The nanobody in these problems covers a helical surface of its target, a Rap1a/Tai family immunity protein from Methylobacterium, where hydrophobic side chains lie among polar and charged ones. Every structure and effect described here comes from computational prediction, with no binding measured.

Target sequence: MSWCRLHARPLRAAFGGMLLLGMLSVPVQAAPEGETSADIIEGCNQFIKFSRKGTPPRDADKLRRVGECIGAVRTTLAFVVRDDAVCPPPHAKLVDAAIIFSLHILQHPEELRENYVVVIQSALVGAWPCRPSKSL

Starting nanobody: EVQLVESGGGLVQAGESLRLSCAASGSISDVLAMGWYRQPPGKQREGVAAILLNGVILYAESVKGRFAISKANAKNTVYLQMNSLRPEDTAVYYCKVVGETSDYWGQGTQVTVSS

Modelled complex:
Amino acid sequence: MSWCRLHARPLRAAFGGMLLLGMLSVPVQAAPEGETSADIIEGCNQFIKFSRKGTPPRDADKLRRVGECIGAVRTTLAFVVRDDAVCPPPHAKLVDAAIIFSLHILQHPEELRENYVVVIQSALVGAWPCRPSKSL
Amino acid sequence: EVQLVESGGGLVQAGESLRLSCAASGSISDVLAMGWYRQPPGKQREGVAAILLNGVILYAESVKGRFAISKANAKNTVYLQMNSLRPEDTAVYYCKVVGETSDYWGQGTQVTVSS
């Protein structure tokens, strides 16, 4: 059994080449506009529903919300898998990640206020760890 | 301050139904979610069902198809209809409300399902 290979000390790309004359610090940005878990969860609920039924939504607004969920979940998953933070089981589907996000919100409904990228990442790390959890 | 009062718990036999109610005292604005959480004997509290501001409904897999959550907006009341009850549904059931800035919990109501 190997440990997760998270080596979280990124080089500060802005430092080296720039003479930082006090401008190395990029302000910590607020979450992207309109981008809480509450903004994404509806599309994920509809994605799950229609994936089970095999028929896409006919309502254009619902279809747009499904697309927003798919984009949010696919992109977040791609980054956390690339960084070895999440190890999906074989044959995992994108809808499985949406289900994981939805069940995570059920357990932690206060996270509806939080940035959806952060919350989806937390949900995926919890559900698909690269190593079995061990007592520390 | 908002208070949540649960009712409708009790002792029933397996296969029977119960309906839980949670009424909020006072006016709750900016509600993001209302839901039901349960703590089985000797276990951690777990989410059962929630209804979100935009009408999204979430269920734990263990209750899907048997339980139904609903909301009476004019009364700030959330309900949990529990059908086909099983002994493993025995728990203290809590109502939770998630606001824009604060969370509120009820004091809990006991549900006991005998074989």
């Amino acid at each position: 059994m190997s440990w997760c290979r998270l080596h979280a000390r990124p080089l500060r790309a802005a430092f080296g080449g720039m003479l930082l004359l006090g401008m190395l610090s990029v302000p910590v940005q607020a979450a992207p506009e309109g981008e809480t878990s509450a903004d994404i969860i509806e599309g994920c609920n509809q994605f799950i529903k229609f994936s089970r039924k095999g028929t896409p939504p006919r309502d254009a607004d619902k279809l747009r919300r499904v697309g927003e969920c798919i984009g949010a979940v696919r992109t977040t998953l791609a980054f956390v898998v690339r960084d070895d933070a999440v190890c999906p089981p074989p044959h995992a589907k994108l809808v499985d990640a949406a289900i994981i996000f939805s069940l995570h919100i059920l357990q932690h409904p206060e996270e509806l206020r939080e940035n959806y990228v952060v919350v989806i990442q937390s949900a995926l790390v919890g559900a698909w760890p690269c190593r079995p959890s061990k007592s520390l | 301050e908002v208070q949540l009062v649960e009712s409708g718990g009790g002792l029933v036999q397996a296969g029977e139904s119960l309906r839980l109610s949670c009424a909020a005292s006072g006016s709750i604005s900016d509600v993001l979610a209302m839901g039901w959480y349960r703590q089985p004997p000797g276990k951690q509290r777990e989410g059962v069902a929630a209804i979100l501001l935009n009408g999204v409904i979430l269920y734990a897999e263990s209750v899907k198809g048997r339980f139904a959550i609903s909301k009476a907006n004019a009364k700030n009341t959330v309900y949990l209809q529990m059908n086909s009850l099983r002994p493993e549904d025995t728990a203290v059931y809590y109502c939770k409300v998630v606001g824009e800035t604060s969370d509120y919990w009820g004091q809990g109501t006991q549900v006991t399902v005998s074989s």

Numbering runs sequentially along each chain. All mutations are in the nanobody, and each mutant is built from and compared with the working design, the best so far, initially the starting nanobody.

## Mutant 1

Problem. Asn54 in CDR2 rests against target Glu42, and Ser102 in CDR3 grazes target Arg113. Would Asn54 to Ser with Ser102 to Gly disrupt binding?

Solution. Yes, predicted binding is weaker. Both contacts persist, so they offer no explanation, though glycine may loosen CDR3.

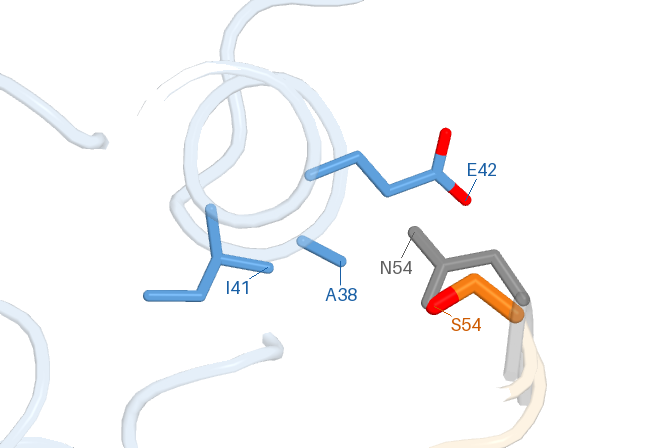
Asn54 to Ser near target Ala38, Ile41 and Glu42, with the old side chain gray, the new one orange and target residues blue. In every panel, a dashed line is a polar contact in that particular model; the text counts only contacts that most of the models share.

## Mutant 2

Problem. In CDR3, Lys96 lies against target Pro109 and forms a salt bridge with Glu110, while Gly99 makes a backbone hydrogen bond to target Arg113. Is binding diminished by Lys96 to Phe with Gly99 to Trp?

Solution. Yes, greatly, in the model. The salt bridge disappears, as does the hydrogen bond from framework Tyr37 to the backbone of target Leu106. The bulky rings may shift the nanobody's seating.

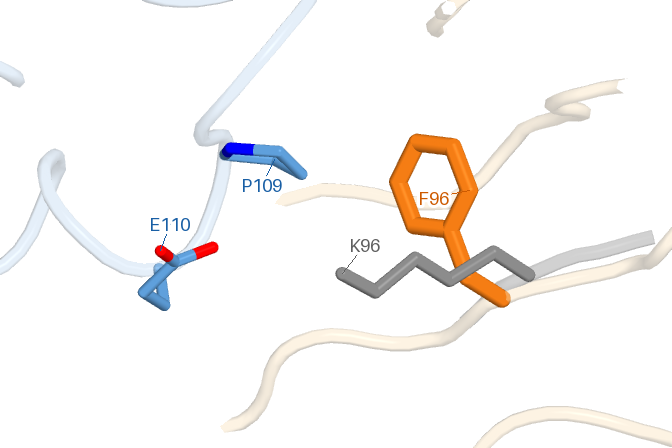
Lys96 to Phe beside target Pro109 and Glu110.

## Mutant 3

Problem. Thr101 and Ser102 in CDR3 only brush target Arg113. If Thr101 to Glu and Ser102 to Gly were the only differences, would binding remain the same?

Solution. No, it is predicted to decrease. Glu101 finds no stable partner despite the nearby arginine, and Gly102 still brushes it. The glycine, shared with mutant 1, is a suspect.

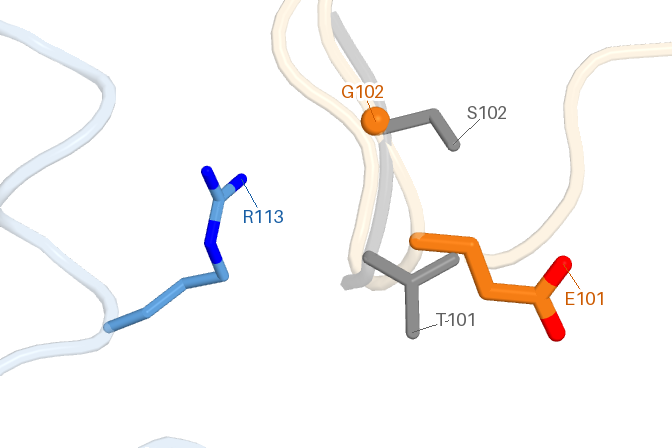
Thr101 to Glu and Ser102 to Gly near target Arg113.

## Mutant 4

Problem. Leu52 in CDR2 packs against target Ile41 and Leu112. Asp103 in CDR3 forms a salt bridge with target Arg113, close to the like-charged Glu110. Is the interaction likely to be reinforced by Leu52 to Ser with Asp103 to Asn?

Solution. No, it is predicted to be severely undermined. The model cannot place the nanobody reliably, so new contacts are unknown. Serine plausibly leaves a hydrophobic patch uncovered.

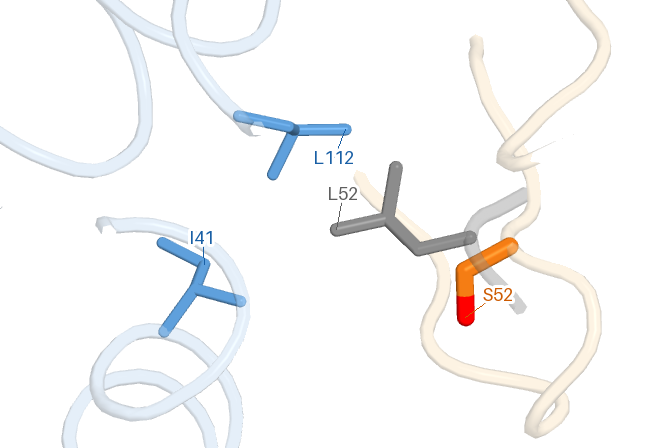
Leu52 to Ser, overlaid on the earlier design's pose, with target Ile41 and Leu112.

## Mutant 5

Problem. Asn54 touches target Glu42, and Val98 in CDR3 sits against target Pro109 and Glu110. How does Asn54 to His with Val98 to Met look for binding?

Solution. Very poor; computed binding deteriorates sharply. Both larger side chains keep the same partners, leaving the cause unclear.

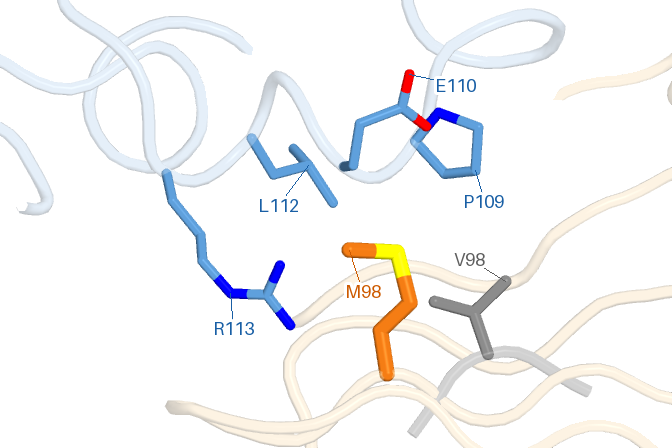
Val98 to Met among target Pro109, Glu110, Leu112 and Arg113.

## Mutant 6

Problem. In CDR2, Asn54 touches target Glu42, and Val56 touches both Glu42 and Asn45. Would Asn54 to Lys with Val56 to Ser disrupt binding?

Solution. No, the pair enhances predicted binding and enters the working design. Ser56 hydrogen-bonds to target Asn45, and Lys54 lies against Glu42, though near the positive Arg65. Leu52 slips off target Leu112. A hydroxyl and a positive charge probably suit this polar, acidic spot, but their contributions cannot be separated.

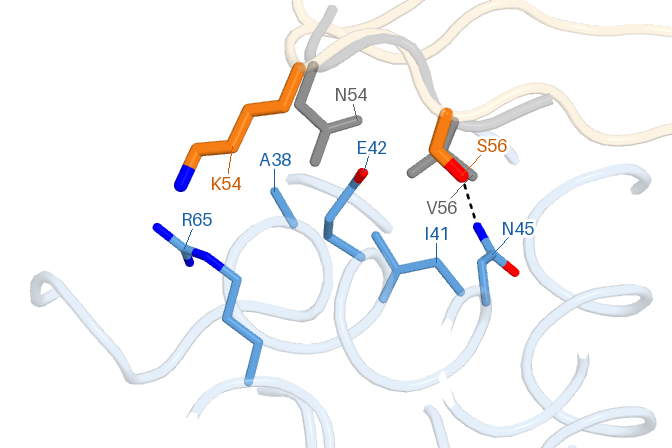
Asn54 to Lys and Val56 to Ser near target Glu42, Asn45 and Arg65.

## Mutant 7

Problem. Lys54 lies on target Glu42 near Arg65, and Asp103 pairs with target Arg113. Is binding diminished by Lys54 to Tyr with Asp103 to Glu?

Solution. Yes, the predicted loss is large. Tyr54 still touches Glu42, now without a complementary charge. Glu103 loses the salt bridge yet stays near target Glu110, perhaps leaving repulsion uncompensated.

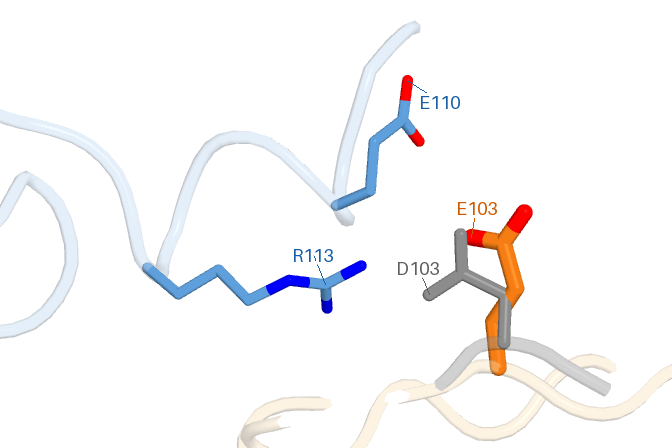
Asp103 to Glu with target Glu110 and Arg113.

## Mutant 8

Problem. Leu32 in CDR1 packs against target Leu112 and Arg113, and Ser102 skims that arginine. With only Leu32 to Ser and Ser102 to Gly changed, would binding remain the same?

Solution. No, the model expects it to fall. Ser32 scarcely reaches Leu112, and Gly102 has no lasting contact. Lost hydrophobic packing is a likely cause, though every mutant carrying Gly102 has also fared worse.

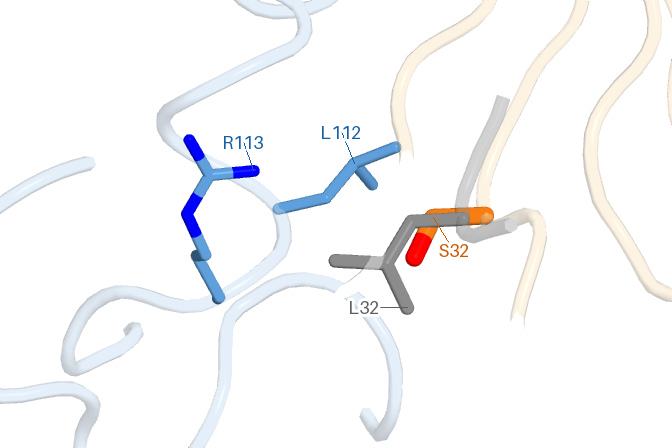
Leu32 to Ser beside target Leu112 and Arg113.

## Mutant 9

Problem. Leu52 contacts target Ile41, and Ser56 hydrogen-bonds to target Asn45. Are Leu52 to Ile and Ser56 to Asp likely to reinforce the interaction?

Solution. No, predicted binding is left about as is, and neither is kept. Ile52 reaches both Ile41 and Leu112, Asp56 retains the hydrogen bond, and the nanobody's Leu53 meets target Ala38. Both replacements appear to do their predecessors' jobs.

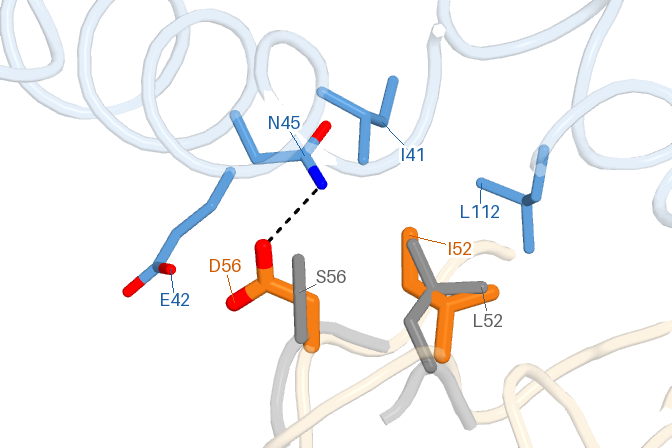
Leu52 to Ile and Ser56 to Asp with target Ile41, Glu42, Asn45 and Leu112.

## Mutant 10

Problem. Ser56 bonds to target Asn45, while Leu58 in CDR2 covers target Ser102, Ile105 and Leu106. How does Ser56 to Asp with Leu58 to Asn look?

Solution. Poor; modelled binding deteriorates. Asp56 loses the bond and sits near the like-charged target Glu42. Asn58 hydrogen-bonds to target Asn45 and Ser102 but leaves Ile105. Since mutant 9 tolerates Asp56, suspicion falls on the polar residue at 58.

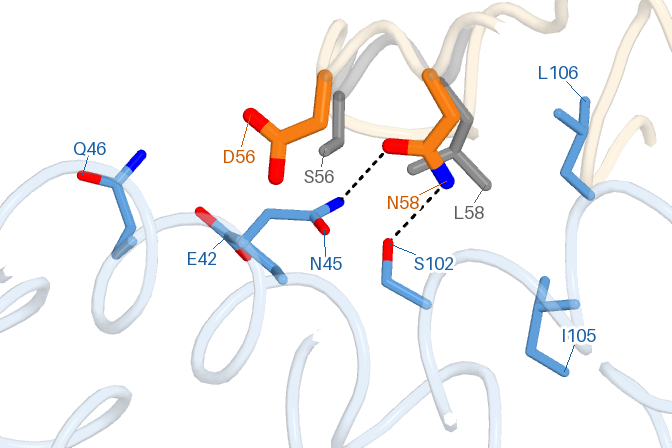
Ser56 to Asp and Leu58 to Asn near target Glu42, Asn45, Ser102, Ile105 and Leu106.

## Mutant 11

Problem. Tyr59 in CDR2 grazes target Leu103 and Leu106, and Lys96 contacts target Pro109 and Glu110. Would Tyr59 to Ile with Lys96 to His disrupt binding?

Solution. No, predicted binding looks undisturbed, and the working design stands. Ile59 remains peripheral, and Leu52 gains contact with target Glu42. His96 stays on Pro109 without the salt bridge, suggesting that its loss alone does not explain mutant 2.

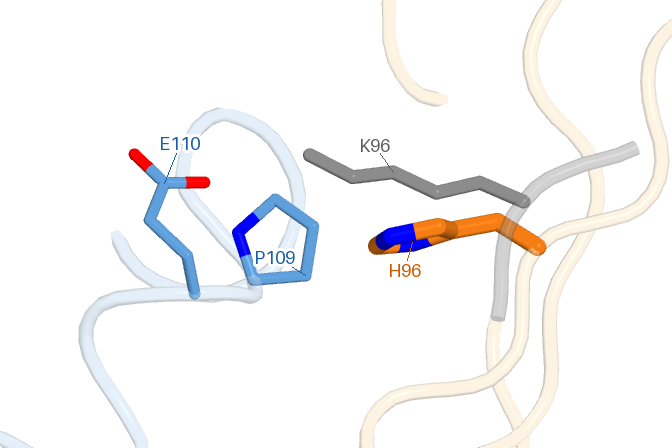
Lys96 to His beside target Pro109 and Glu110.

## Mutant 12

Problem. Glu100 in CDR3 brushes target Arg113, the salt-bridge partner of Asp103. Is binding diminished by Glu100 to Gln with Asp103 to Asn?

Solution. No, it is essentially undiminished in the prediction, though neither mutation is adopted. Gln100 stays marginal. Asn103 hydrogen-bonds to Arg113 and removes the like charge near target Glu110, perhaps an even trade. This points to Ser52 as the main trouble in mutant 4.

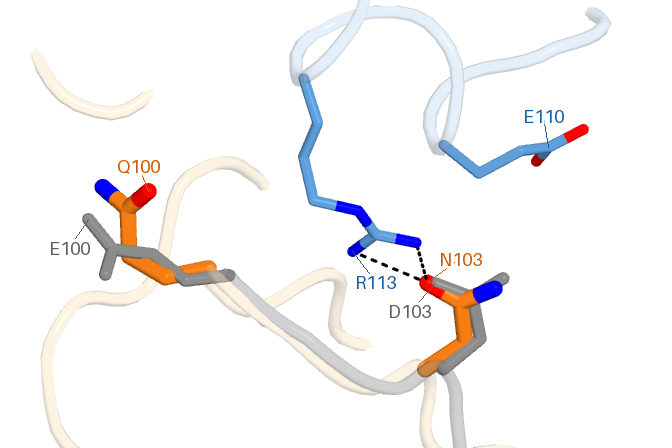
Glu100 to Gln and Asp103 to Asn with target Glu110 and Arg113.

## Mutant 13

Problem. Leu58 covers target Ser102, Ile105 and Leu106, and the Gly99 backbone bonds to target Arg113. Would binding remain the same with just Leu58 to His and Gly99 to Asp?

Solution. No, it is expected to decrease. Asp99 keeps the backbone bond. His58 reaches target Ile41 and hydrogen-bonds to Asn45 and Ser102, but gives up Ile105. As in mutant 10, polar bonds seem a poor substitute for that hydrophobic contact.

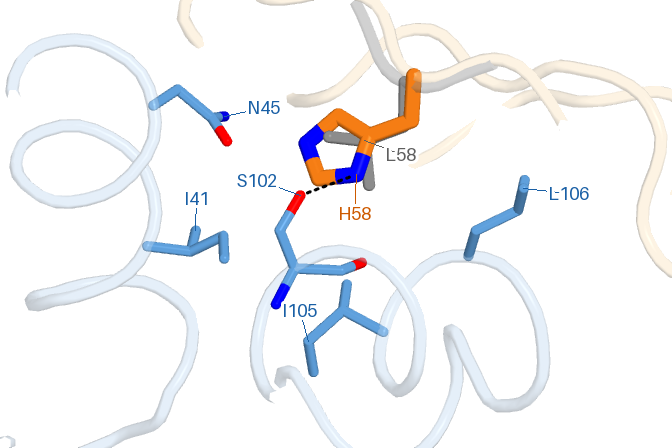
Leu58 to His among target Ile41, Asn45, Ser102, Ile105 and Leu106.

## Mutant 14

Problem. Leu53 and Ile57 in CDR2 have no consistent contact with the target. Are Leu53 to Ser and Ile57 to Thr likely to reinforce the interaction?

Solution. Yes, the model has it reinforced, and both join the working design. Ser53 just reaches target Glu42, Thr57 just reaches Asn45, and Leu52 now packs against Glu42. These light contacts explain little; polar side chains may help the loop settle.

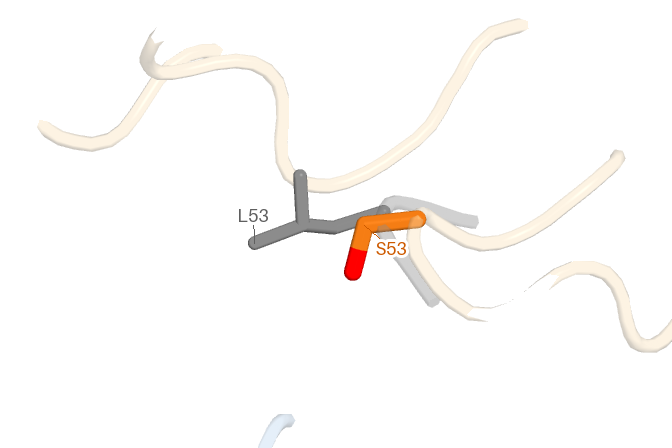
Leu53 to Ser, with no target residue close enough to be drawn.

## Mutant 15

Problem. Lys54, near target Arg65, now both touches target Glu42 and makes a backbone hydrogen bond to it, while neighboring Gly55 grazes it. How does Lys54 to Arg with Gly55 to Asp look?

Solution. Unremarkable, with computed binding about unchanged, so neither is kept. Arg54 preserves these interactions and also leans on Arg65, while Asp55 stays marginal. Either long, positive side chain appears to serve.

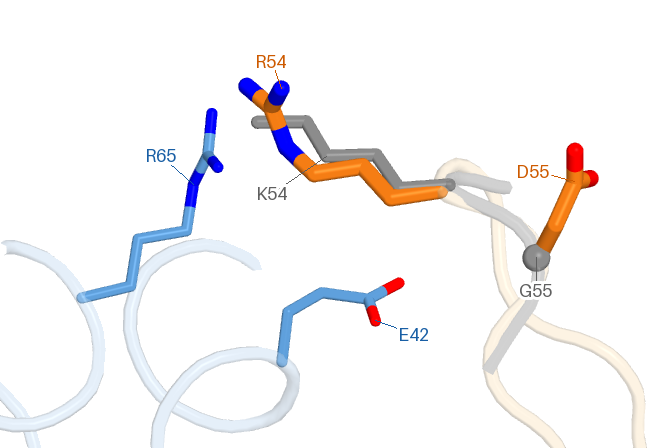
Lys54 to Arg and Gly55 to Asp near target Glu42 and Arg65.

## Mutant 16

Problem. Leu32 rests on target Leu112, and Asp103 pairs with target Arg113 near Glu110. Would Leu32 to Met with Asp103 to Tyr disrupt binding?

Solution. Yes, predicted binding weakens. Met32 reaches Leu112 and Arg113, and Tyr103 and Val98 lie against Glu110, but the salt bridge is gone. Target Glu42 also loses its Leu52 contact and Lys54 backbone bond. As in mutant 7, position 103 may need to hold Arg113.

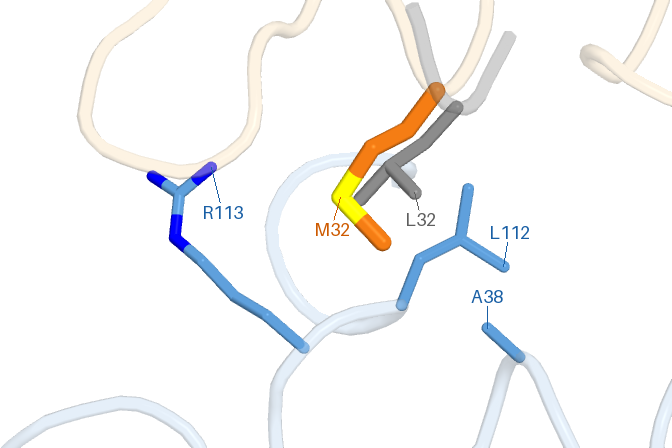
Leu32 to Met with target Ala38, Leu112 and Arg113.

## Mutant 17

Problem. Ser56 now hydrogen-bonds to target Glu42 and Asn45, and Glu100 skims target Arg113. Is binding diminished by Ser56 to Arg with Glu100 to Val?

Solution. Yes, it is diminished in the model. Val100 stays peripheral. Arg56 spreads across target Glu42, Asn45 and Gln46, losing the hydrogen bonds and approaching the positive Lys49. It is probably too long for this site.

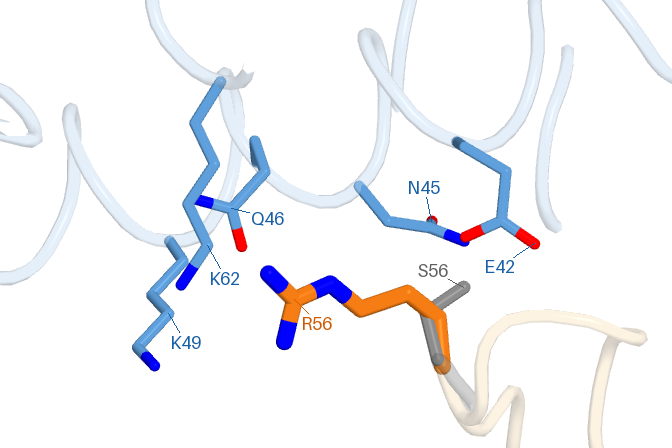
Ser56 to Arg near target Glu42, Asn45, Gln46 and Lys49.

## Mutant 18

Problem. Leu58 lies on target Ile105 and Leu106, and the Gly99 backbone bonds to target Arg113. If Leu58 to Ile and Gly99 to Lys were the only differences, would binding remain the same?

Solution. No, it is predicted to increase, and both are kept. Ile58 holds both hydrophobic partners and adds target Ser102, while Lys99 retains the backbone bond. Isoleucine may fit more snugly, but neither mutation is tested alone.

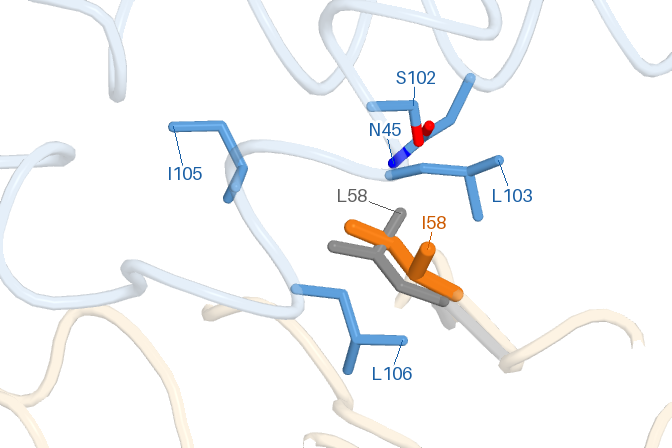
Leu58 to Ile among target Asn45, Ser102, Leu103, Ile105 and Leu106.

## What the target favors

Mutant 18 is the best design overall, with a confidently modelled interface and far better predicted binding than the start. It carries Ser53, Lys54, Ser56, Thr57, Ile58 and Lys99.

Final nanobody: EVQLVESGGGLVQAGESLRLSCAASGSISDVLAMGWYRQPPGKQREGVAAILSKGSTIYAESVKGRFAISKANAKNTVYLQMNSLRPEDTAVYYCKVVKETSDYWGQGTQVTVSS

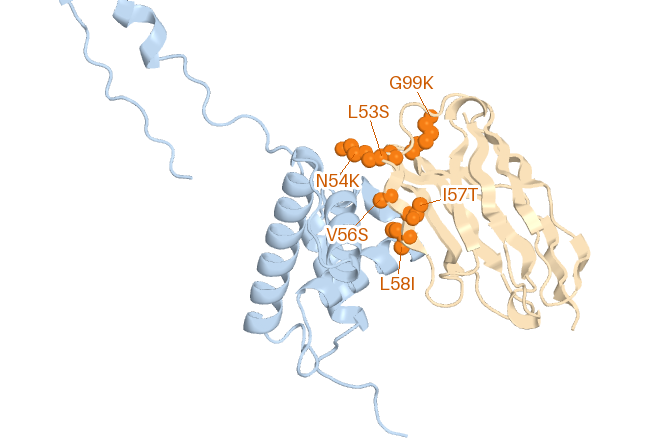
The final complex, with the target pale blue, the nanobody pale orange and side chains that differ from the start as orange spheres.

Because mutations come in pairs, individual preferences are inferences. The predictions favor aliphatic side chains over the target's hydrophobic residues: Leu32 on Leu112, leucine or isoleucine at 52 on Ile41, Ile58 on Ile105 and Leu106, and Val98 on Pro109. Framework Tyr37 and Gly47 hydrogen-bond to target Leu106 and Gln107, respectively.

Around target Glu42 and Asn45, they favor lysine or arginine at 54, a small hydrogen-bonding residue at 56, and small polar residues at 53 and 57. Target Arg113 takes a backbone bond from position 99 and a short polar partner, aspartate or asparagine, at 103. Lysine or histidine serves at 96, against target Pro109.

The predictions argue against polar residues at 32, 52 and 58, rings at 54, arginine at 56, bulky aromatics at 96 and 99 together, glycine at nanobody position 102, and larger side chains at 103.